The target, a bacterial SCP2 sterol-binding domain-containing protein: MGEIRIIGELNGLGATLLPIMEQNVDNPDRMKKLRGITGSLTATEKSTGVTITIIFDKGAISLKDGPVEKPSAALWADFETVAAYSSGELNPVVGVITGRIKVRGNILKLLKMATIVRSD

The starting design, an 89-residue helical minibinder: MEKEIEKEYKNIMKEFKKIAKENPSKKKIVKRVAKFAKEAYKQIIKFLKEIEEEGGSSGSSSEEVARALLDDILEDLNFRNLIELLKRQ

In silico complex, binder last:
């Protein structure tokens, strides 16, 4: 039942994304694609530097305040860009190409892991 | 699968070069797109090699799963759509 495990204190970015993540873990179709993934995604809001890490371990999903040492992938974006991605208004590849999203690491895993915060 | 992916990569890079040649004002954005595509296809090839080394590729369900994962990755990236967006501007 507690689908998203919270590690440490929940920061403002995490608090904003948590309800969306909770909705997605109740979606069998979304979890079918995510259940096979082991990895981590660190996301940093550019204007504040606020950082979270989402950890995927074979269907168990955790949300951590701050970074981890060697995430599978990392991204940097402002809040407006995160909201646009979550709502389906922004194509993430276009976001990277135009400079709205900076990314590092495993792009293939990043595109899959990021769907945990899609609200559409 | 590697040969198919390498051919698709070459075709996409040709389209980017053509757009940049025909539209000098787009040279910077096309350079960014080409760099992203290069890295993405590098990671795709690495992914395919890892599956080959671990699965043995006997034509079993493992090969079908790998094909499905690849198709899903390519759909996420959708470089054909990027090409059309670059042409529109």
């Amino acid at each position: 039942m507690g689908e998203i495990r919270i590690i440490g204190e929940l920061n403002g970015l995490g608090a904003t994304l948590l309800p969306i993540m909770e909705q997605n873990v109740d979606n069998p179709d979304r979890m079918k694609k995510l259940r096979g993934i082991t990895g981590s995604l660190t996301a940093t809001e550019k204007s504040t530097g606020v950082t979270i890490t989402i950890i995927f371990d074979k269907g168990a999903i955790s949300l951590k305040d701050g970074p981890v040492e060697k995430p599978s992938a990392a991204l940097w974006a402002d809040f407006e860009t995160v909201a646009a991605y979550s709502s389906g208004e922004l194509n993430p590849v276009v976001g990277v190409i135009t400079g709205r999203i900076k990314v590092r690491g495993n792009i293939l895993k990043l595109l899959k892991m990021a769907t945990i915060v899609r609200s559409d | 699968m590697e040969k198919e992916i390498e051919k698709e990569y070459k075709n996409i890079m040709k389209e980017f070069k053509k757009i940049a040649k025909e539209n000098p004002s787009k040279k910077k954005i096309v350079k960014r797109v080409a760099k992203f595509a290069k890295e993405a296809y590098k990671q795709i090839i690495k992914f395919l090699k890892e599956i080959e080394e671990e699965g043995g590729s006997s034509g079993s369900s493992s090969e079908e799963v790998a094909r499905a994962l690849l198709d899903d990755i390519l759909e996420d990236l959708n470089f054909r759509n990027l090409i059309e967006l670059l042409k529109r501007q």

The site was a mostly hydrophobic stretch of the target, running from V93 to K112. The binder's second helix lay against target V93, V96, I97, I107 and L108, while its third helix touched L108 and L111 and offered aspartates to K112. Every structure here was computed, not measured, so read each effect on binding as a prediction.

Each round made substitutions in the current lead, initially the starting design. Round 1 tried R32T+F36Y+Q43T, all in the second helix. R32 had hydrogen-bonded to the backbone of target I97, F36 had nestled among V93, V96, I97 and I107, and Q43 had hydrogen-bonded to the target backbone at G105 and I107. The variant ranked far worse. It could not be placed reliably on the target, and no single substitution could be blamed.

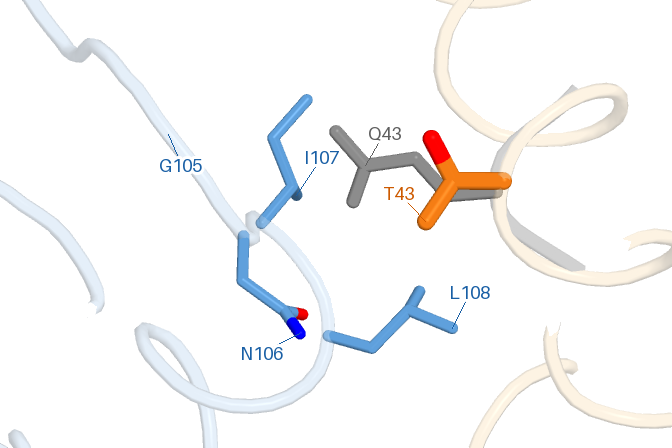
Q43T overlaid on the earlier pose, with the old side chain in gray, the new one in orange, and target G105, N106, I107 and L108 in blue. Only one of the repeated predictions is pictured each time, with dashes for its possible hydrogen bonds; the text counts only contacts that most of the models share.

Round 2, R32Q+F36Y+L77I, changed the same arginine and phenylalanine near target I97, along with a third-helix leucine resting on target L111. A large predicted loss followed, with no dependable binding mode. Tyrosine's hydroxyl may have suited the greasy patch poorly, but F36Y was never tested alone.

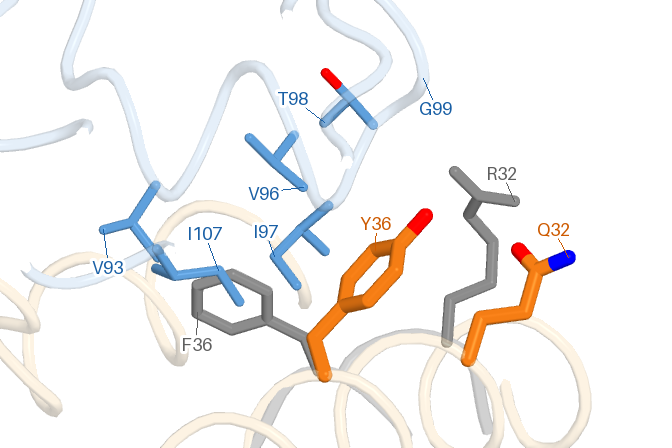
F36Y and R32Q overlaid on the earlier pose, near target V93, V96, I97 and I107.

In round 3, S61E put a charge at a third-helix position that had no lasting contact with the target. The ranking hardly moved, and the substitution was not kept. The glutamate did not engage the target either, which probably explained the indifference.

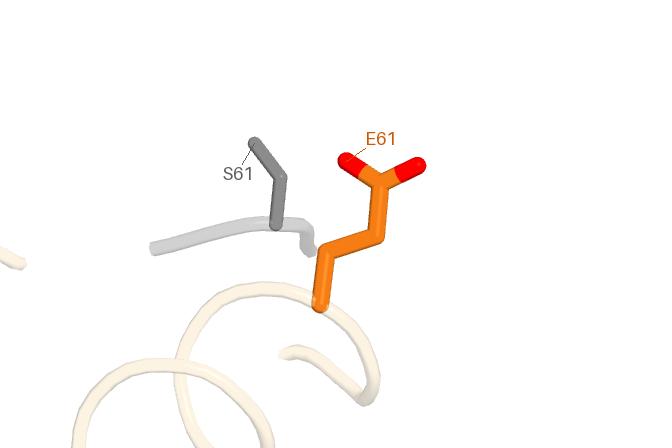
S61E, with no target residue close enough to draw.

Round 4 combined Q43E+D76V+L82I. Q43 had held the target backbone, D76 in the third helix had formed a salt bridge with target K112, and L82 in the fourth had grazed target V93 and V94. This ranked far worse and left the pose uncertain. Valine cannot form a salt bridge, though that was only one possible cause.

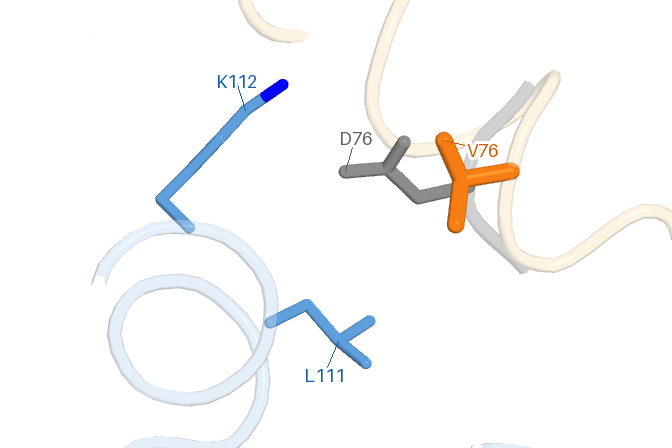
D76V overlaid on the earlier pose, beside target L111 and K112.

V33R+I73F+L82P, in round 5, replaced hydrophobic side chains that lay on target I97, on L108, and lightly against V93 and V94, respectively. The predicted loss was large, and no convincing complex emerged. A charge against isoleucine, a bulkier ring and a proline within a helix were all plausible liabilities.

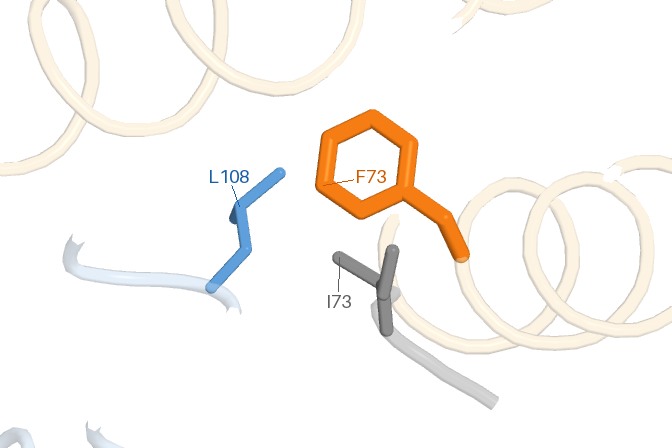
I73F overlaid on the earlier pose, next to target L108.

Round 6 made D76Q alone, neutralizing an aspartate paired with target K112. It ranked far worse. With no trustworthy pose to inspect, the likeliest reading was that the starting arrangement depended on that charge pair.

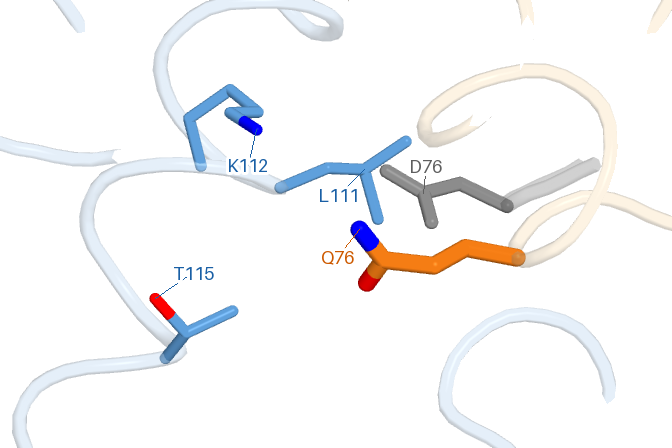
D76Q with target L111, K112 and T115.

Round 7 tested D72V, one helical turn away, where the aspartate also formed a salt bridge with target K112. Here too the result was a large predicted loss and an unsettled pose. Together, these rounds suggested that the starting design needed its negative charge near that lysine.

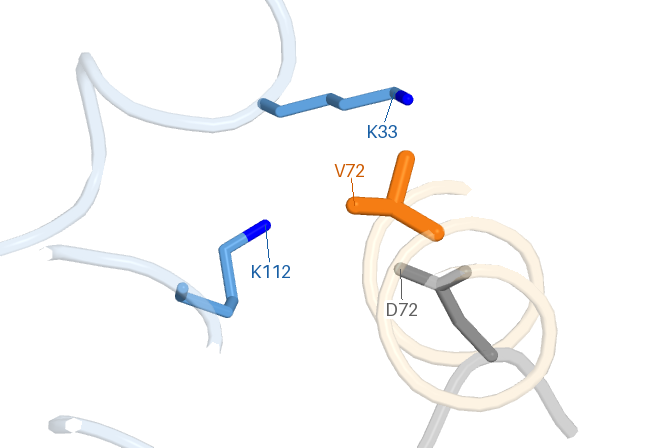
D72V with target K33 and K112.

In round 8, F47N swapped a second-helix ring that only brushed target L108 for a small amide. The design ranked far worse. The asparagine made just glancing contact with target N106, and such faint contacts did not explain so large a drop.

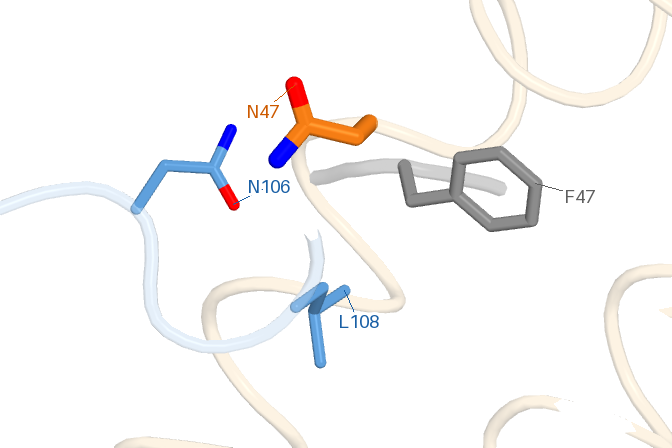
F47N near target N106 and L108.

Round 9 brought I29V+R32L+F47Q. I29 had leaned on target I97, R32 had bonded to that residue's backbone, and F47 had skimmed target L108. The combination produced a large predicted loss and could not be positioned with confidence. Leucine's side chain cannot supply arginine's hydrogen bond, which may have contributed.

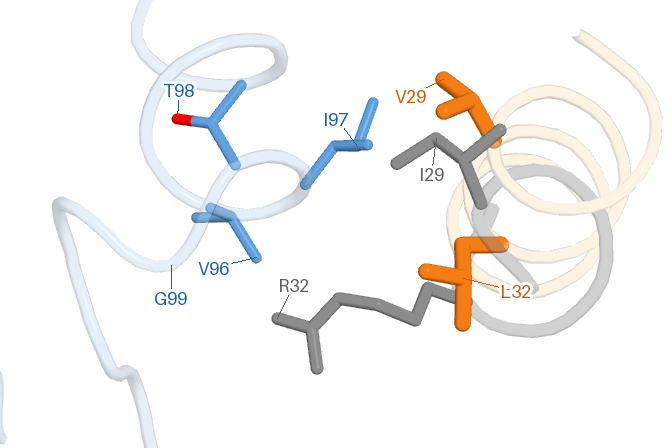
R32L and I29V beside target V96, I97, T98 and G99.

F36W, in round 10, enlarged the ring seated among target V93, V96, I97 and I107. It ranked far worse, with no clear placement on the target. Since the F36Y combinations had also fared badly, this patch may have had little tolerance for a larger or more polar ring.

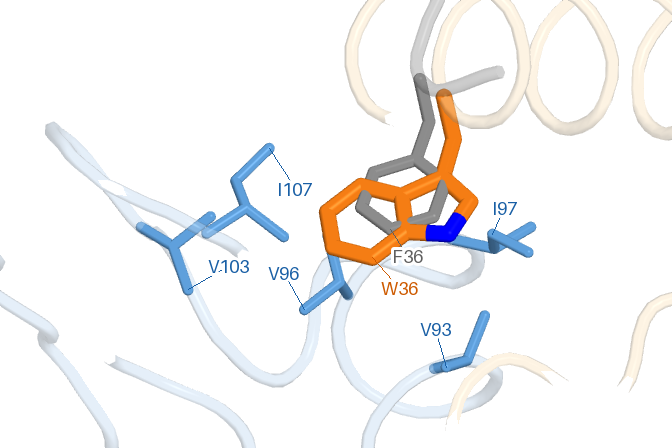
F36W among target V93, V96, I97, V103 and I107.

Round 11 tried R32H+Q43R+L85E, changing the second-helix residues that bonded to the target backbone and a fourth-helix leucine at the edge of target V94. Predicted binding fell sharply. The geometry was too uncertain to separate disturbed hydrogen bonds from the cost of a charge beside valine.

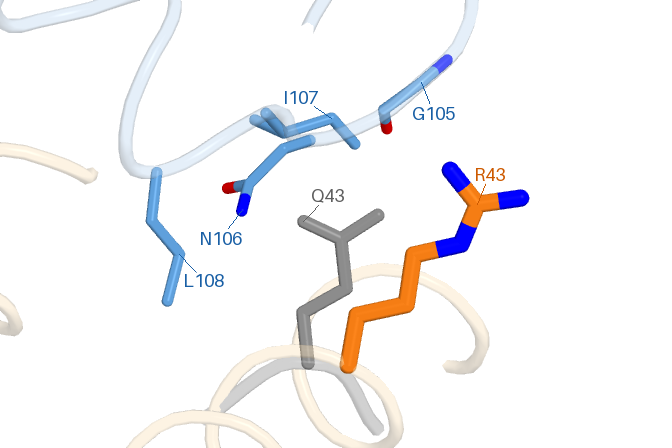
Q43R overlaid on the earlier pose, with target G105, N106, I107 and L108.

Round 12, R32K+A40I+Q43E, revisited those backbone-binding positions and enlarged a second-helix alanine that just reached target L108. This ranked far worse and gave no reliable complex. One possible factor was that a charged glutamate, unlike glutamine, cannot donate a side-chain hydrogen bond.

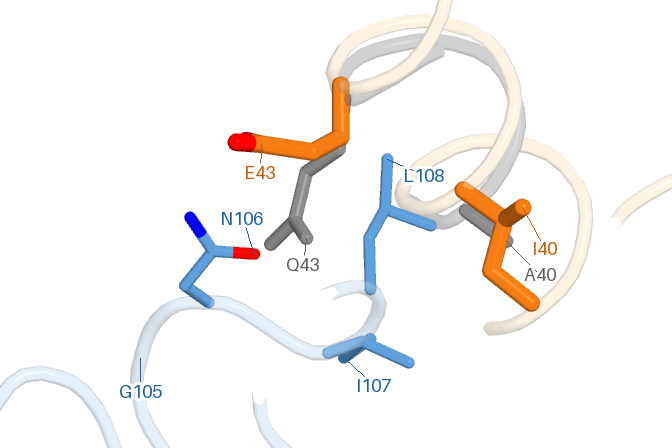
Q43E and A40I overlaid on the earlier pose, near target G105, N106, I107 and L108.

In round 13, L82A trimmed the leucine that grazed target V93 and V94. The outcome was a large predicted loss, so the starting design remained the current lead. The binder shifted, bringing A82 onto target V93, V65 onto target K32 and K33, and L69 onto target K112. Meanwhile, binder F36 left target I97, and Q43 lost its hold on target G105 and N106. The new packing apparently did not make up for what was lost.

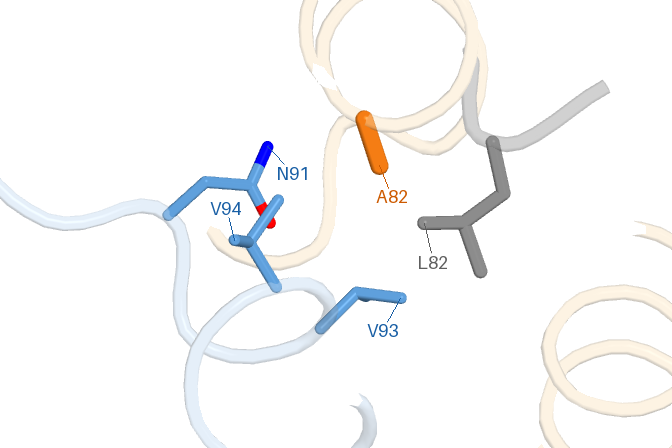
L82A with target N91, V93 and V94.

Round 14 made F47E, putting an acid in place of the ring that brushed target L108. It ranked far better and became the current lead. E47 lay against L108 and formed a salt bridge with target K112. The pose shifted, with binder R32 settling against target I97 and V65 against target K32 and K33, while F36 and Q43 gave up the same contacts as in round 13.

Because similar changes had accompanied a loss in that round, the new salt bridge was the more likely source of the gain. Glutamate can rest its methylene groups on a leucine while presenting a charge to a lysine. The neutral asparagine and glutamine tried here earlier lacked that charge.

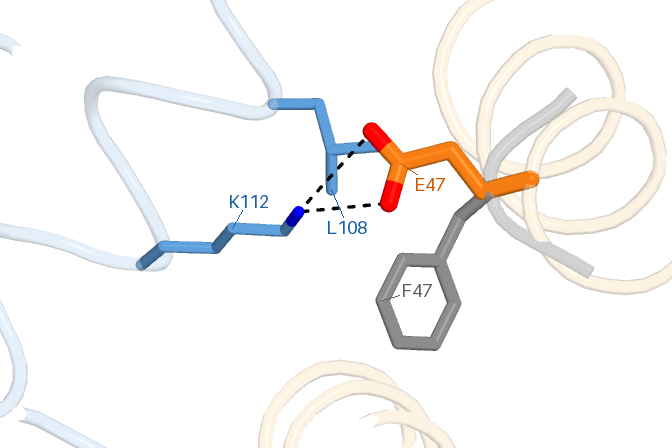
F47E with target L108 and K112, the old binder overlaid on the new pose.

Round 15 tested Q43M, at a glutamine that now simply rested on target L108. The variant ranked far worse and had no well-defined pose. Methionine would seem a reasonable neighbor for leucine, so the contacts left this result unexplained.

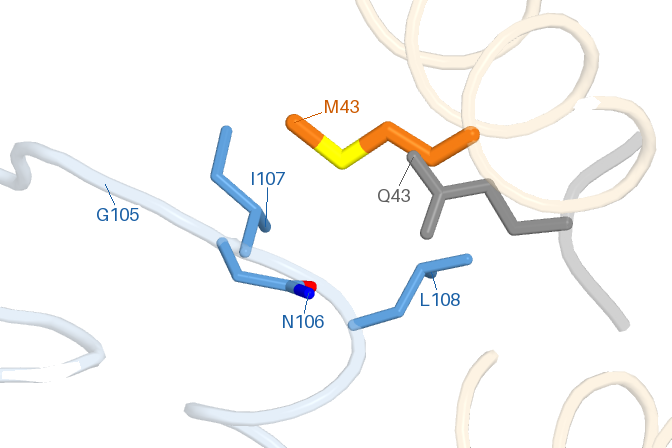
Q43M beside target G105, N106, I107 and L108.

Round 16 combined V33A+L82V+L85W. In the current lead, V33 touched target I97, L82 sat against target N91 and V93, and L85 had no consistent partner. The result was a predicted gain, and all three substitutions were carried forward alongside F47E. A33 still reached I97, V82 kept V93, and W85 spread onto target V94 and T98. Target N91 also gained hydrogen bonds from binder N81 and the backbone of binder N78. The broad tryptophan may have covered more surface while the smaller side chains allowed a closer fit, but their contributions were not separated.

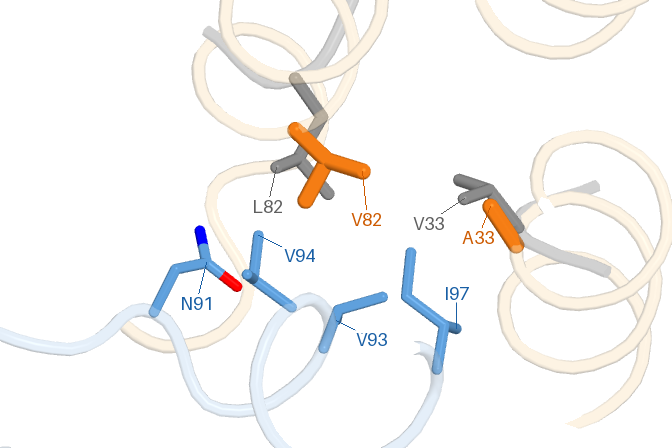
L82V and V33A with target N91, V93, V94 and I97.

Round 17 repeated D76Q, with the aspartate now paired with target R118 instead of K112. This time the design ranked about the same, and the current lead stayed. Q76 hydrogen-bonded to target Y85 and lay against Y85, P92 and R118. Those contacts may have offset the lost salt bridge, and with binder E47 attending to K112, the charge at position 76 probably mattered less than in round 6.

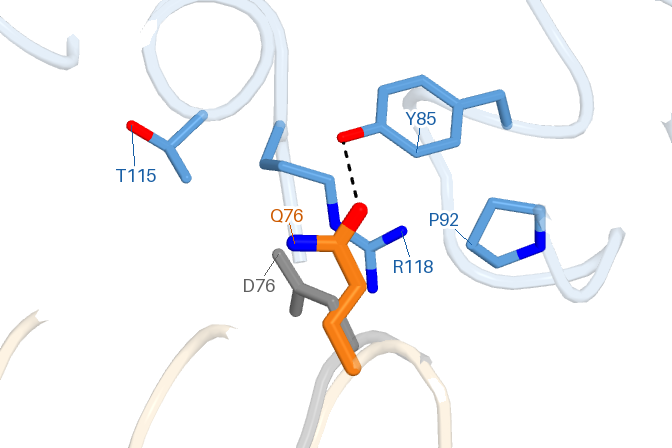
D76Q among target Y85, P92, T115 and R118.

Round 18 tried E47I+V65W+I73E. E47 had engaged target L108 and K112, V65 had rested on target K32 and K33, and I73 on target L111 and K112. A large predicted loss resulted. I47 only skimmed L108, W65 found no stable contact, and binder L69 came away from target K33, I37 and K112. E73 did touch L108 and form a salt bridge with K112, and binder R32 and Q43 gained hydrogen bonds to the target backbone at V96 and I107. Relocating the salt bridge seemed insufficient when so much third-helix packing went missing.

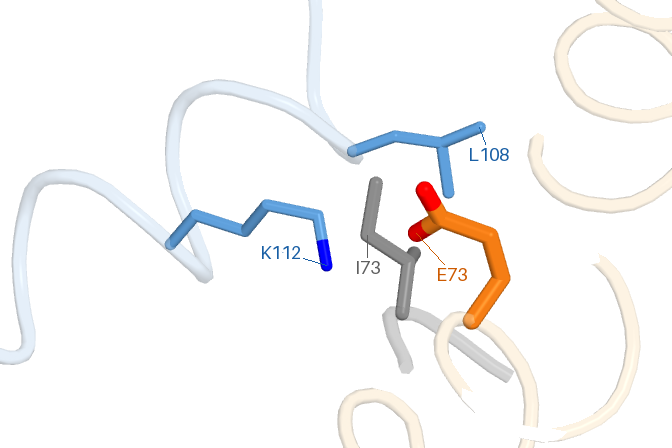
I73E with target L108 and K112, the old binder overlaid on the new pose.

The best design overall came from round 16, carried V33A+F47E+L82V+L85W, and ranked far better than the start, with a confidently modeled interface: MEKEIEKEYKNIMKEFKKIAKENPSKKKIVKRAAKFAKEAYKQIIKELKEIEEEGGSSGSSSEEVARALLDDILEDLNFRNVIEWLKRQ

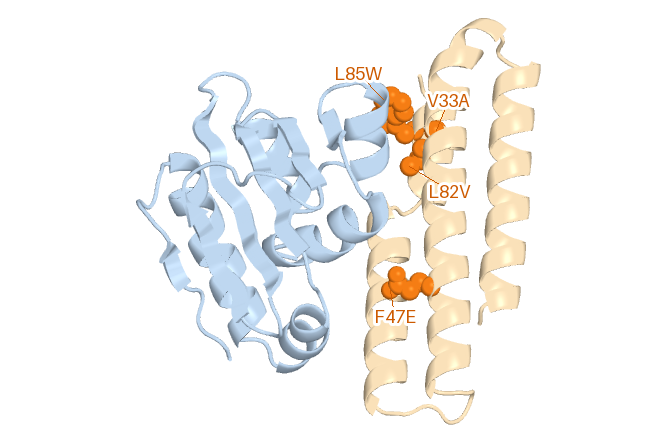
The final complex, with the target in pale blue, the binder in pale orange, and side chains that differ from the start as orange spheres.

For this target, the predictions favored a hydrophobic binding face bordered by well-placed acids. The clearest preference was glutamate at binder position 47, lying on target L108 and pairing with K112. Binder D72 and D76 ended up paired with target K33 and R118, though glutamine served about equally at 76 in that setting. Phenylalanine was favored at 36, against target V93, V96 and I107, and glutamine at 43, beside L108.

Other positions were supported by the final model, without individual tests. Binder I29, R32 and A33 surrounded target I97, with the arginine bonding to its backbone. Aliphatic side chains at binder 44, 70, 73 and 77 covered target L108 and L111, while V65 and L69 extended the interface to target K32, K33 and I37. Binder F79, V82 and W85 covered target V93, V94 and T98, and N78 and N81 bonded to target N91.

The predictions argued against tryptophan at 36, methionine at 43, asparagine at 47 and, at least in the starting design, alanine at 82. Most consistently, they disfavored variants that removed an acid while it was paired with target K112.